Mutating an antibody Fv against ribosomal silencing factor RsfS

The surface covered by this antibody ran from a partly hydrophobic stretch of β-strands, past an acidic loop, to a helical region bearing exposed aromatic side chains. It belonged to ribosomal silencing factor RsfS from Helcobacillus massiliensis. All structures and outcomes here were predicted by a structural model, so they are plausible but untested.

Target sequence: MSIPQESIDMARVAGQAATDRLAENVIALDVSEQLAITDIFVIASADSERQVSAVCNGIEQDMHKAGYKLKRREGESDARWILMDFTDIVVHVQHAEDREFYALDRLWRDAPVIDLQLDDGRPAHH

Starting Fv: VH: EVQLQQPGPVLVKPGPSVKISCKASGFNIFEYDMHWVKQSHGKSLEWIGLVLQMLFLTYYNQQFKGKATLTVDTSSSTAYMDLNSLTSEDSAVYYCTRLEHGRYGFDVWGTGTTVTVSS VL: QIVLTQSPALMAASPGEKVTITCSVSSSVSTSLLHWYQQKSETSPKPWIYGASNLASGVPVRFSGSGSGTSYSLTISSMEAEDAATYYCQQVNPFPFTFGGGTKLEIK

Backbone model:
Amino acid sequence: MSIPQESIDMARVAGQAATDRLAENVIALDVSEQLAITDIFVIASADSERQVSAVCNGIEQDMHKAGYKLKRREGESDARWILMDFTDIVVHVQHAEDREFYALDRLWRDAPVIDLQLDDGRPAHH
Amino acid sequence: EVQLQQPGPVLVKPGPSVKISCKASGFNIFEYDMHWVKQSHGKSLEWIGLVLQMLFLTYYNQQFKGKATLTVDTSSSTAYMDLNSLTSEDSAVYYCTRLEHGRYGFDVWGTGTTVTVSS
Amino acid sequence: QIVLTQSPALMAASPGEKVTITCSVSSSVSTSLLHWYQQKSETSPKPWIYGASNLASGVPVRFSGSGSGTSYSLTISSMEAEDAATYYCQQVNPFPFTFGGGTKLEIK
């Protein structure tokens, strides 16, 4: 079955917030077949721990404005990989080196890509 | 301090299972990948698998799929490995360890648990 | 899967001798993902060198690491008795993670 539209709407707010703060490689994966509670992973990267934290703060801010509450935030100790749990979606913001190491696209390669509809210089596609 | 505590040596008979604990202290176990490694008779180290809690993922080395079951209980800060269908080939020292961002390797190792399967 | 072959499997060195241990990797790996561990008898392995050339905390400066691609080495500039141990190399990407067979270093 397809995932709920509200989960897609949440992912789009988070993805745009990341893009607005100059995060790189912003993608979303439908993980609903593997996980019981979470429908979508939104994944973004940045080149420094400071930028990772700044992207996360921006996502939290914009999600709050859209009425979506953060349930928990993990990974603050060194800010190389921060997880933000909004229940229906989970946002991962990683230092670019960690993004390459874990290769999330390969670990979840069968997961469908969610079209985030990002603007601001990113290719429009379906 | 940062440490991983495992039980001392165990002597078991062939056939049943054994569950080995790995108690983490000094860090948030949710933020680290918890790995397990087998060392046979002071020889090569073999990677068993991991629990990657940040991705809700458990991954096994194919050689240990069906032999080992890996779990983490975040509330008790404890990782577990269950070895089933024990044979003498399972006699080894088993370590838990954590991965610090891949770039630094296994920076903290458990104290090790020697499993001896009597034949 | 990537195979790491260490050489020699066993060696002895006198105090003050230079020691070189090699790790040959069956396919090219990133230097940032090649690590070394020291293990003494009856103890857990310890992180020793990470990312091919960086010393872990507390490792004496007489140790160094080098290499790239398929060929890596660990060097002790001047052997000391406390350096007697087994040394393992490891690669951590791709899965499965693999280790070298170890080099047992003894003091003469």

H: and L: mark the antibody's heavy and light chains, and residues without a prefix are the target's. Numbering is sequential along each chain. Each variant was built on and compared with the parent sequence, meaning the best design up to that point.

1. H:His101→Arg with L:Phe95→Tyr ranked far better. In CDR-H3, the histidine had hydrogen-bonded to Asp78, whereas the arginine lay against Trp81. Nearby, H:Tyr104 gained packing on Asp98 and hydrogen bonds to it, including its backbone, while H:Arg103 was no longer close to the like charge of Arg80. In CDR-L3, position 95 merely traded a faint touch on Leu107 for one on Tyr102, and L:Val92 loosened from Phe101. Arginine suits both aromatic faces and acidic surroundings, so a better-seated CDR-H3 was a plausible explanation, although neither mutation was tried alone. This variant became the parent sequence.

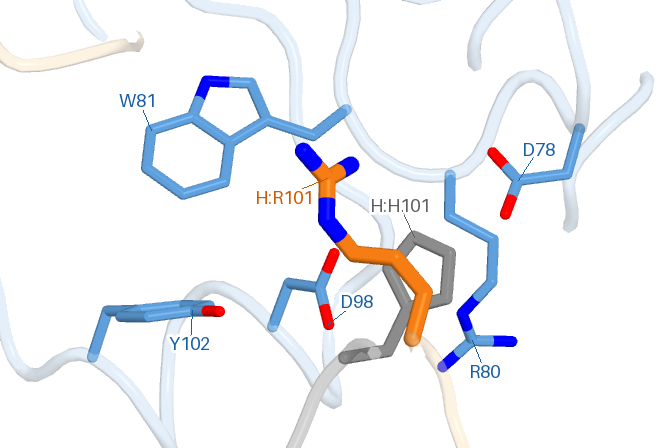
H:His101→Arg near Asp78, Arg80 and Trp81, with the old side chain in gray, the new one in orange and target residues in blue. In every panel, a dashed line is a polar contact in that particular model; the text counts only contacts that most of the models share.

2. H:Leu57→Tyr, H:Arg101→Lys and H:Tyr104→Arg were predicted to weaken binding greatly. In the parent sequence, these positions had rested on Trp108, Trp81 and the Asp98/Phe101 pair, respectively. The variant could not be placed reliably, so its contacts were unknown. Lysine keeps arginine's charge but lacks its flat guanidinium group, and arginine at 104 might attract Asp98 without replacing the tyrosine ring. The mutations were not kept.

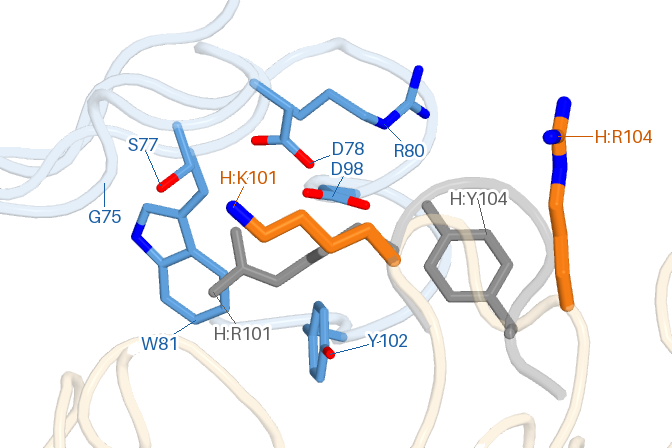
H:Tyr104→Arg and H:Arg101→Lys near Asp78, Trp81 and Asp98, with the variant laid onto the parent's pose.

3. With H:Phe56→Tyr, H:Leu99→Phe and H:Tyr104→Met, predicted affinity fell sharply. In CDR-H2, H:Phe56 had packed on Leu35 and Phe41. Tyrosine kept Leu35 and hydrogen-bonded to Arg72 but left Phe41, perhaps because its hydroxyl favored a more polar setting. Position 99 still packed on Phe101, now joined by L:Val92. Methionine at 104 made no lasting contact, giving up the tyrosine's hydrogen bonds to Asp98 and its packing on Asp98 and Phe101. Those losses probably outweighed the gains.

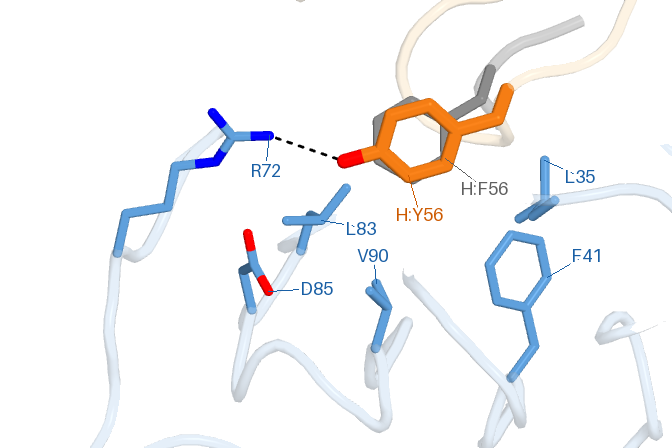
H:Phe56→Tyr among Leu35, Phe41 and Arg72.

4. The pair H:Phe56→Arg and H:Leu99→Ile ranked much worse. Arginine retained Leu35 but lost Phe41, and it brought a charge to a largely nonpolar patch near Arg72. Leucine at 99 had packed on Phe101, while its β-branched isomer only grazed Phe101 and Tyr102. L:Val92 again picked up Phe101, but both substituted sites seemed to fit less well.

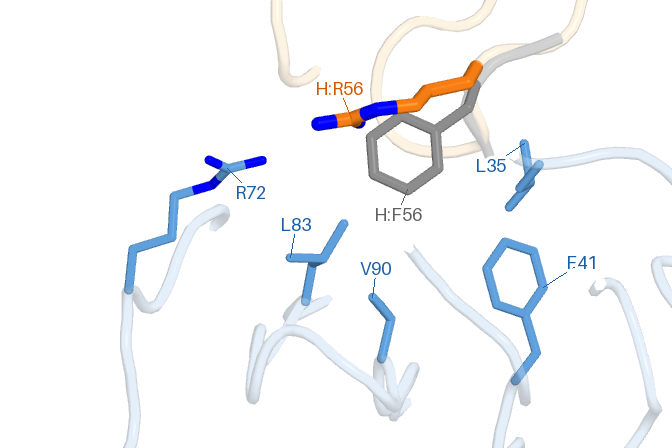
H:Phe56→Arg beside Leu35, Phe41 and Arg72.

5. H:Glu31→Thr, H:Leu55→Ala and L:Val92→Thr left predicted affinity essentially unchanged. In CDR-H1, the glutamate had hydrogen-bonded to Ser77 and the Gly75 backbone, at the price of sitting near the negative Glu74. Threonine shed both the bonds and the repulsion, only brushing Gly75, so these effects may have cancelled. Alanine at 55 gave up His92 but kept Trp81 and Leu104, and L:Thr92 stayed as marginal to Phe101 as valine had been. H:Met54 gained Ile82 while H:Leu57 lost Trp108. The parent sequence was retained.

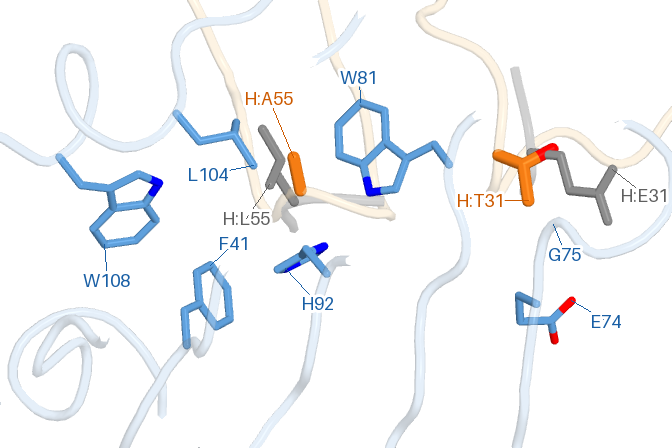
H:Leu55→Ala and H:Glu31→Thr, with Trp81, His92, Leu104, Glu74 and Gly75.

6. For H:Leu52→Asn, H:Leu57→Val and H:Tyr59→Gln, all in CDR-H2, the predicted effect was strongly negative. The leucines had packed on Tyr102 and Trp108, respectively, and H:Tyr59 had no persistent target contact. No trustworthy binding arrangement emerged. Putting a polar amide in place of the leucine against Tyr102 was a possible cause, but the other two mutations could not be excluded.

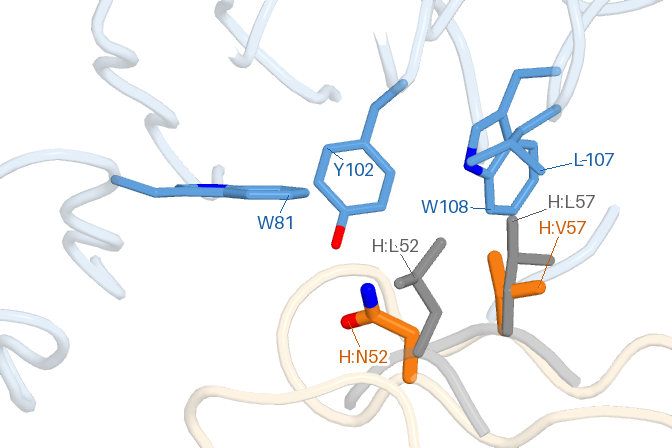
H:Leu57→Val and H:Leu52→Asn near Tyr102, Leu107 and Trp108.

7. Combining H:Leu52→Tyr with L:Leu33→Phe was expected to reduce affinity substantially. H:Leu52 had lain against Tyr102, and L:Leu33, in CDR-L1, against the adjacent Phe101. With rings at both positions, the docking became uncertain. Aromatic pairs often pack well, but here there may have been room only for something leucine-sized.

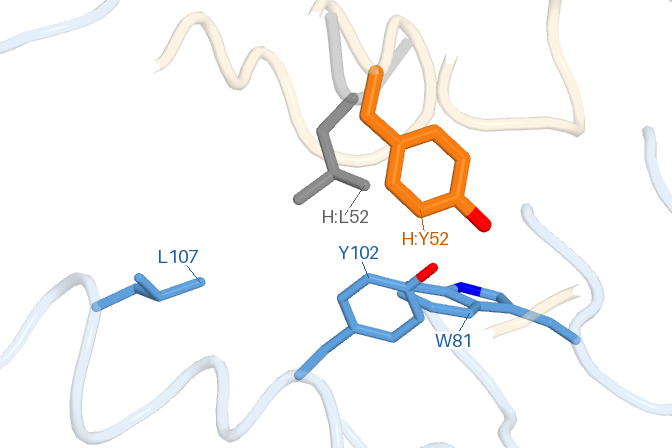
H:Leu52→Tyr beside Trp81, Tyr102 and Leu107.

8. The variant carrying H:Phe30→His, H:Arg101→Thr and H:Tyr104→Val ranked far below the parent sequence. H:Phe30 had spanned Arg72, Glu74 and Leu83, while the two CDR-H3 residues had covered Trp81, Asp98 and Phe101. The new complex was too uncertain to read contacts from. Histidine is more polar than phenylalanine, and short, branched threonine and valine probably could not reach as far as the residues they replaced.

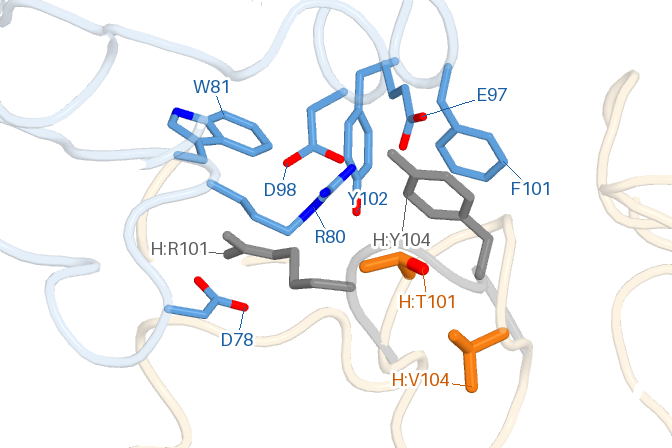
H:Tyr104→Val and H:Arg101→Thr near Trp81, Asp98 and Phe101, with the variant superimposed on the parent's pose.

9. Predicted affinity dropped steeply with H:Gly102→Ala, H:Tyr104→Leu and L:Leu33→Arg. The glycine had skimmed Arg80, Glu97 and Asp98, and the variant had no dependable placement. Leucine at 104 had no hydroxyl to offer Asp98, and arginine replaced a nonpolar partner of Phe101 with a charged one. Even alanine's methyl could have disturbed the CDR-H3 backbone. Any of these might have contributed.

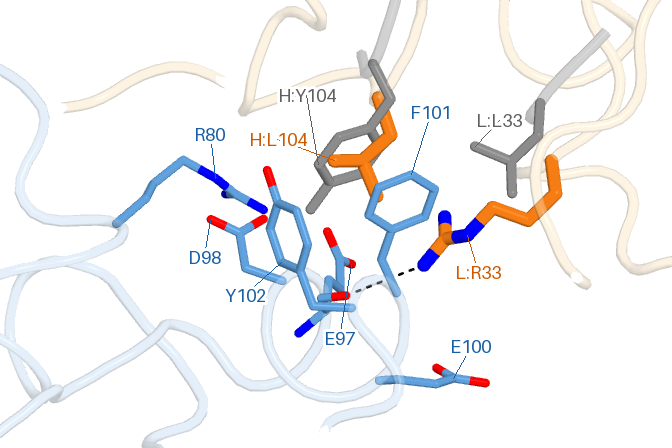
H:Tyr104→Leu and L:Leu33→Arg near Asp98, Glu100 and Phe101.

10. H:Phe56→Val together with L:Phe97→Val ranked worse. Valine at 56 still met Leu35 but not Phe41, suggesting that hydrophobicity without the ring's reach was insufficient. In CDR-L3, the slight contact between position 97 and Phe101 disappeared, and H:Glu31 also stopped packing on Gly75.

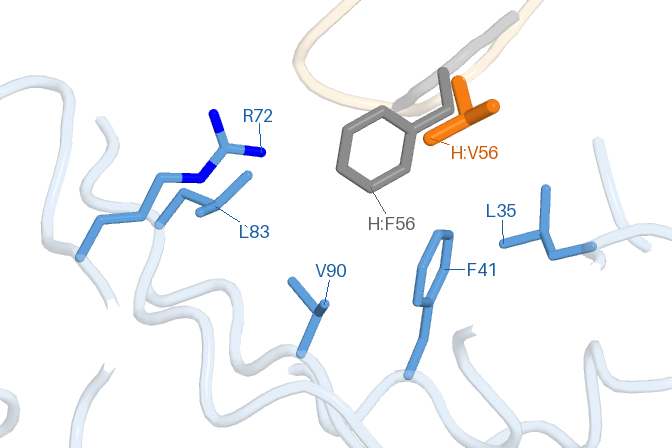
H:Phe56→Val near Leu35, Phe41 and Val90.

11. The predicted effect of H:Glu31→Asp, H:Leu55→Ala and H:Phe56→Leu was a large loss of affinity. The shorter aspartate lost glutamate's hydrogen bonds to Gly75 and Ser77 yet remained near Glu74, keeping the repulsion without the compensation. Leucine at 56 held Leu35 but lost Phe41. Alanine at 55 kept Trp81 and Leu104, just as in the neutral variant 5, which made the other two mutations the likelier causes.

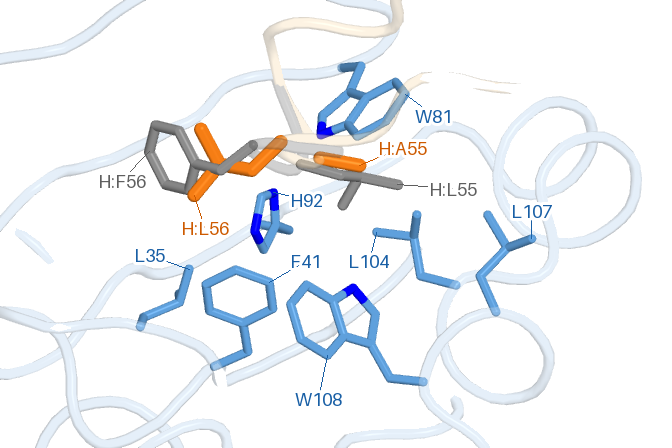
H:Leu55→Ala and H:Phe56→Leu among Leu35, Phe41, Trp81 and Leu104.

12. H:Leu55→Ala, H:Leu57→Thr and L:Val92→Ser were predicted to strengthen binding. Alanine now packed only on Trp81, giving up His92 and Leu104, and position 57 switched from Trp108 to Leu107. Between them, H:Phe56 added Leu83 and Val90 to its partners, while H:Arg101 gained packing on Asp78. L:Ser92, like valine, scarcely reached Phe101. Smaller neighbors may have let H:Phe56 settle further onto the strands, though no single mutation could be credited. All three were carried into the new parent sequence.

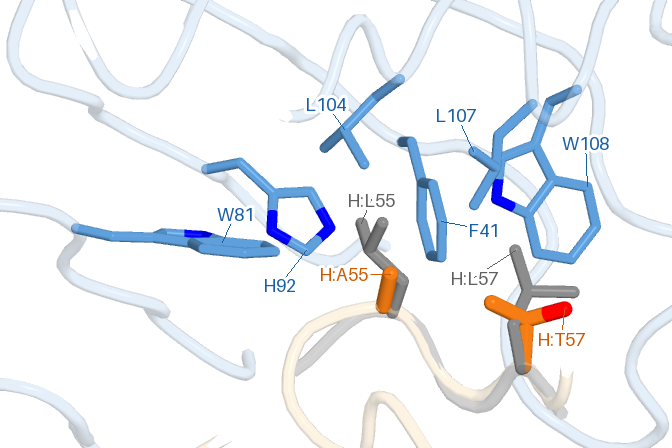
H:Leu55→Ala and H:Leu57→Thr near Trp81, Leu104, Leu107 and Trp108.

13. With H:Asp33→Gly and H:Ala55→Val, the design ranked far worse. The CDR-H1 aspartate had both packed on and hydrogen-bonded to Tyr102, and the alanine had rested on Trp81. The variant's position on the target was unresolved. Glycine removed the side chain that engaged Tyr102, and branched valine may have fitted poorly beside Trp81, even though leucine had been accommodated there earlier.

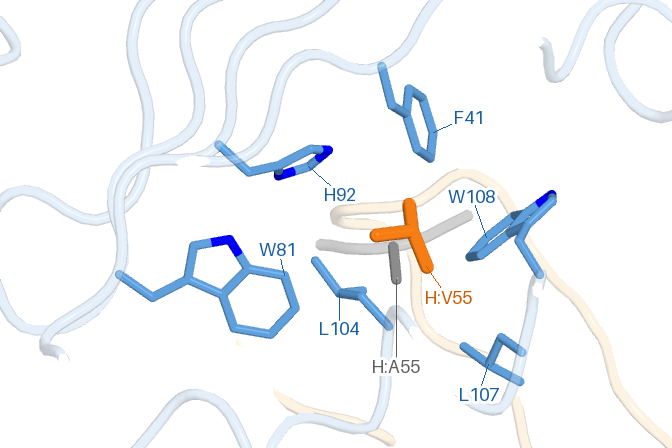
H:Ala55→Val near Phe41, Trp81 and His92.

14. H:Asp33→Ile plus L:Leu33→Val was expected to reduce affinity greatly. Isoleucine still packed on Tyr102 but could not hydrogen-bond to it, and H:Leu52 lost its contact with that ring. L:Val33 stayed on Phe101. L:Ser92 gained packing on Phe101 and H:Arg101 bonded to the Trp81 backbone, evidently without making up the difference. Taken with variant 13, this suggested that Tyr102 needed a polar partner.

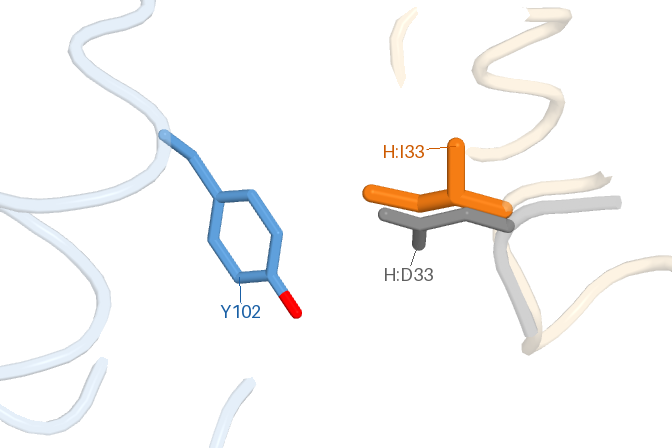
H:Asp33→Ile against Tyr102.

Variant 12 was the best design overall and ranked far better than the start. It carried H:Leu55→Ala, H:Leu57→Thr, H:His101→Arg, L:Val92→Ser and L:Phe95→Tyr. In its confidently modelled interface, H:Arg101 formed a salt bridge with Asp78, H:Tyr104 also hydrogen-bonded to Arg80, and H:Asn28 hydrogen-bonded to Glu74.

Final Fv: VH: EVQLQQPGPVLVKPGPSVKISCKASGFNIFEYDMHWVKQSHGKSLEWIGLVLQMAFTTYYNQQFKGKATLTVDTSSSTAYMDLNSLTSEDSAVYYCTRLERGRYGFDVWGTGTTVTVSS VL: QIVLTQSPALMAASPGEKVTITCSVSSSVSTSLLHWYQQKSETSPKPWIYGASNLASGVPVRFSGSGSGTSYSLTISSMEAEDAATYYCQQSNPYPFTFGGGTKLEIK

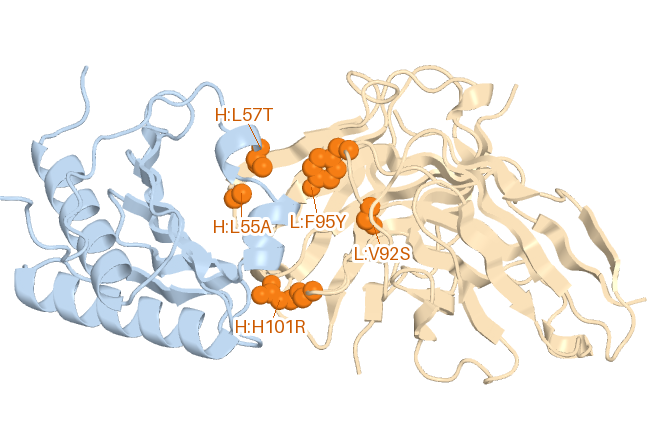
The whole final complex, with the target in pale blue, the binder in pale orange and side chains that differ from the start as orange spheres.

For this target, the predictions favored phenylalanine at H:56 on the nonpolar patch of Leu35, Phe41, Leu83 and Val90, flanked by small residues at H:55 and H:57. On the helical side, they favored tyrosine at H:104 for Asp98 and Phe101, a hydrogen-bonding aspartate at H:33 for Tyr102, and leucines at H:52, H:99 and L:33 against those two rings. Around the acidic loop, the preferred residues were arginine at H:101, phenylalanine at H:30 and, if H:31 was acidic, glutamate rather than aspartate. The changes to avoid were replacing H:Phe56 or H:Tyr104, removing the polar partner of Tyr102, and swapping those leucines for bulkier, branched or polar residues. Because every variant combined mutations, each single-position preference remained an inference.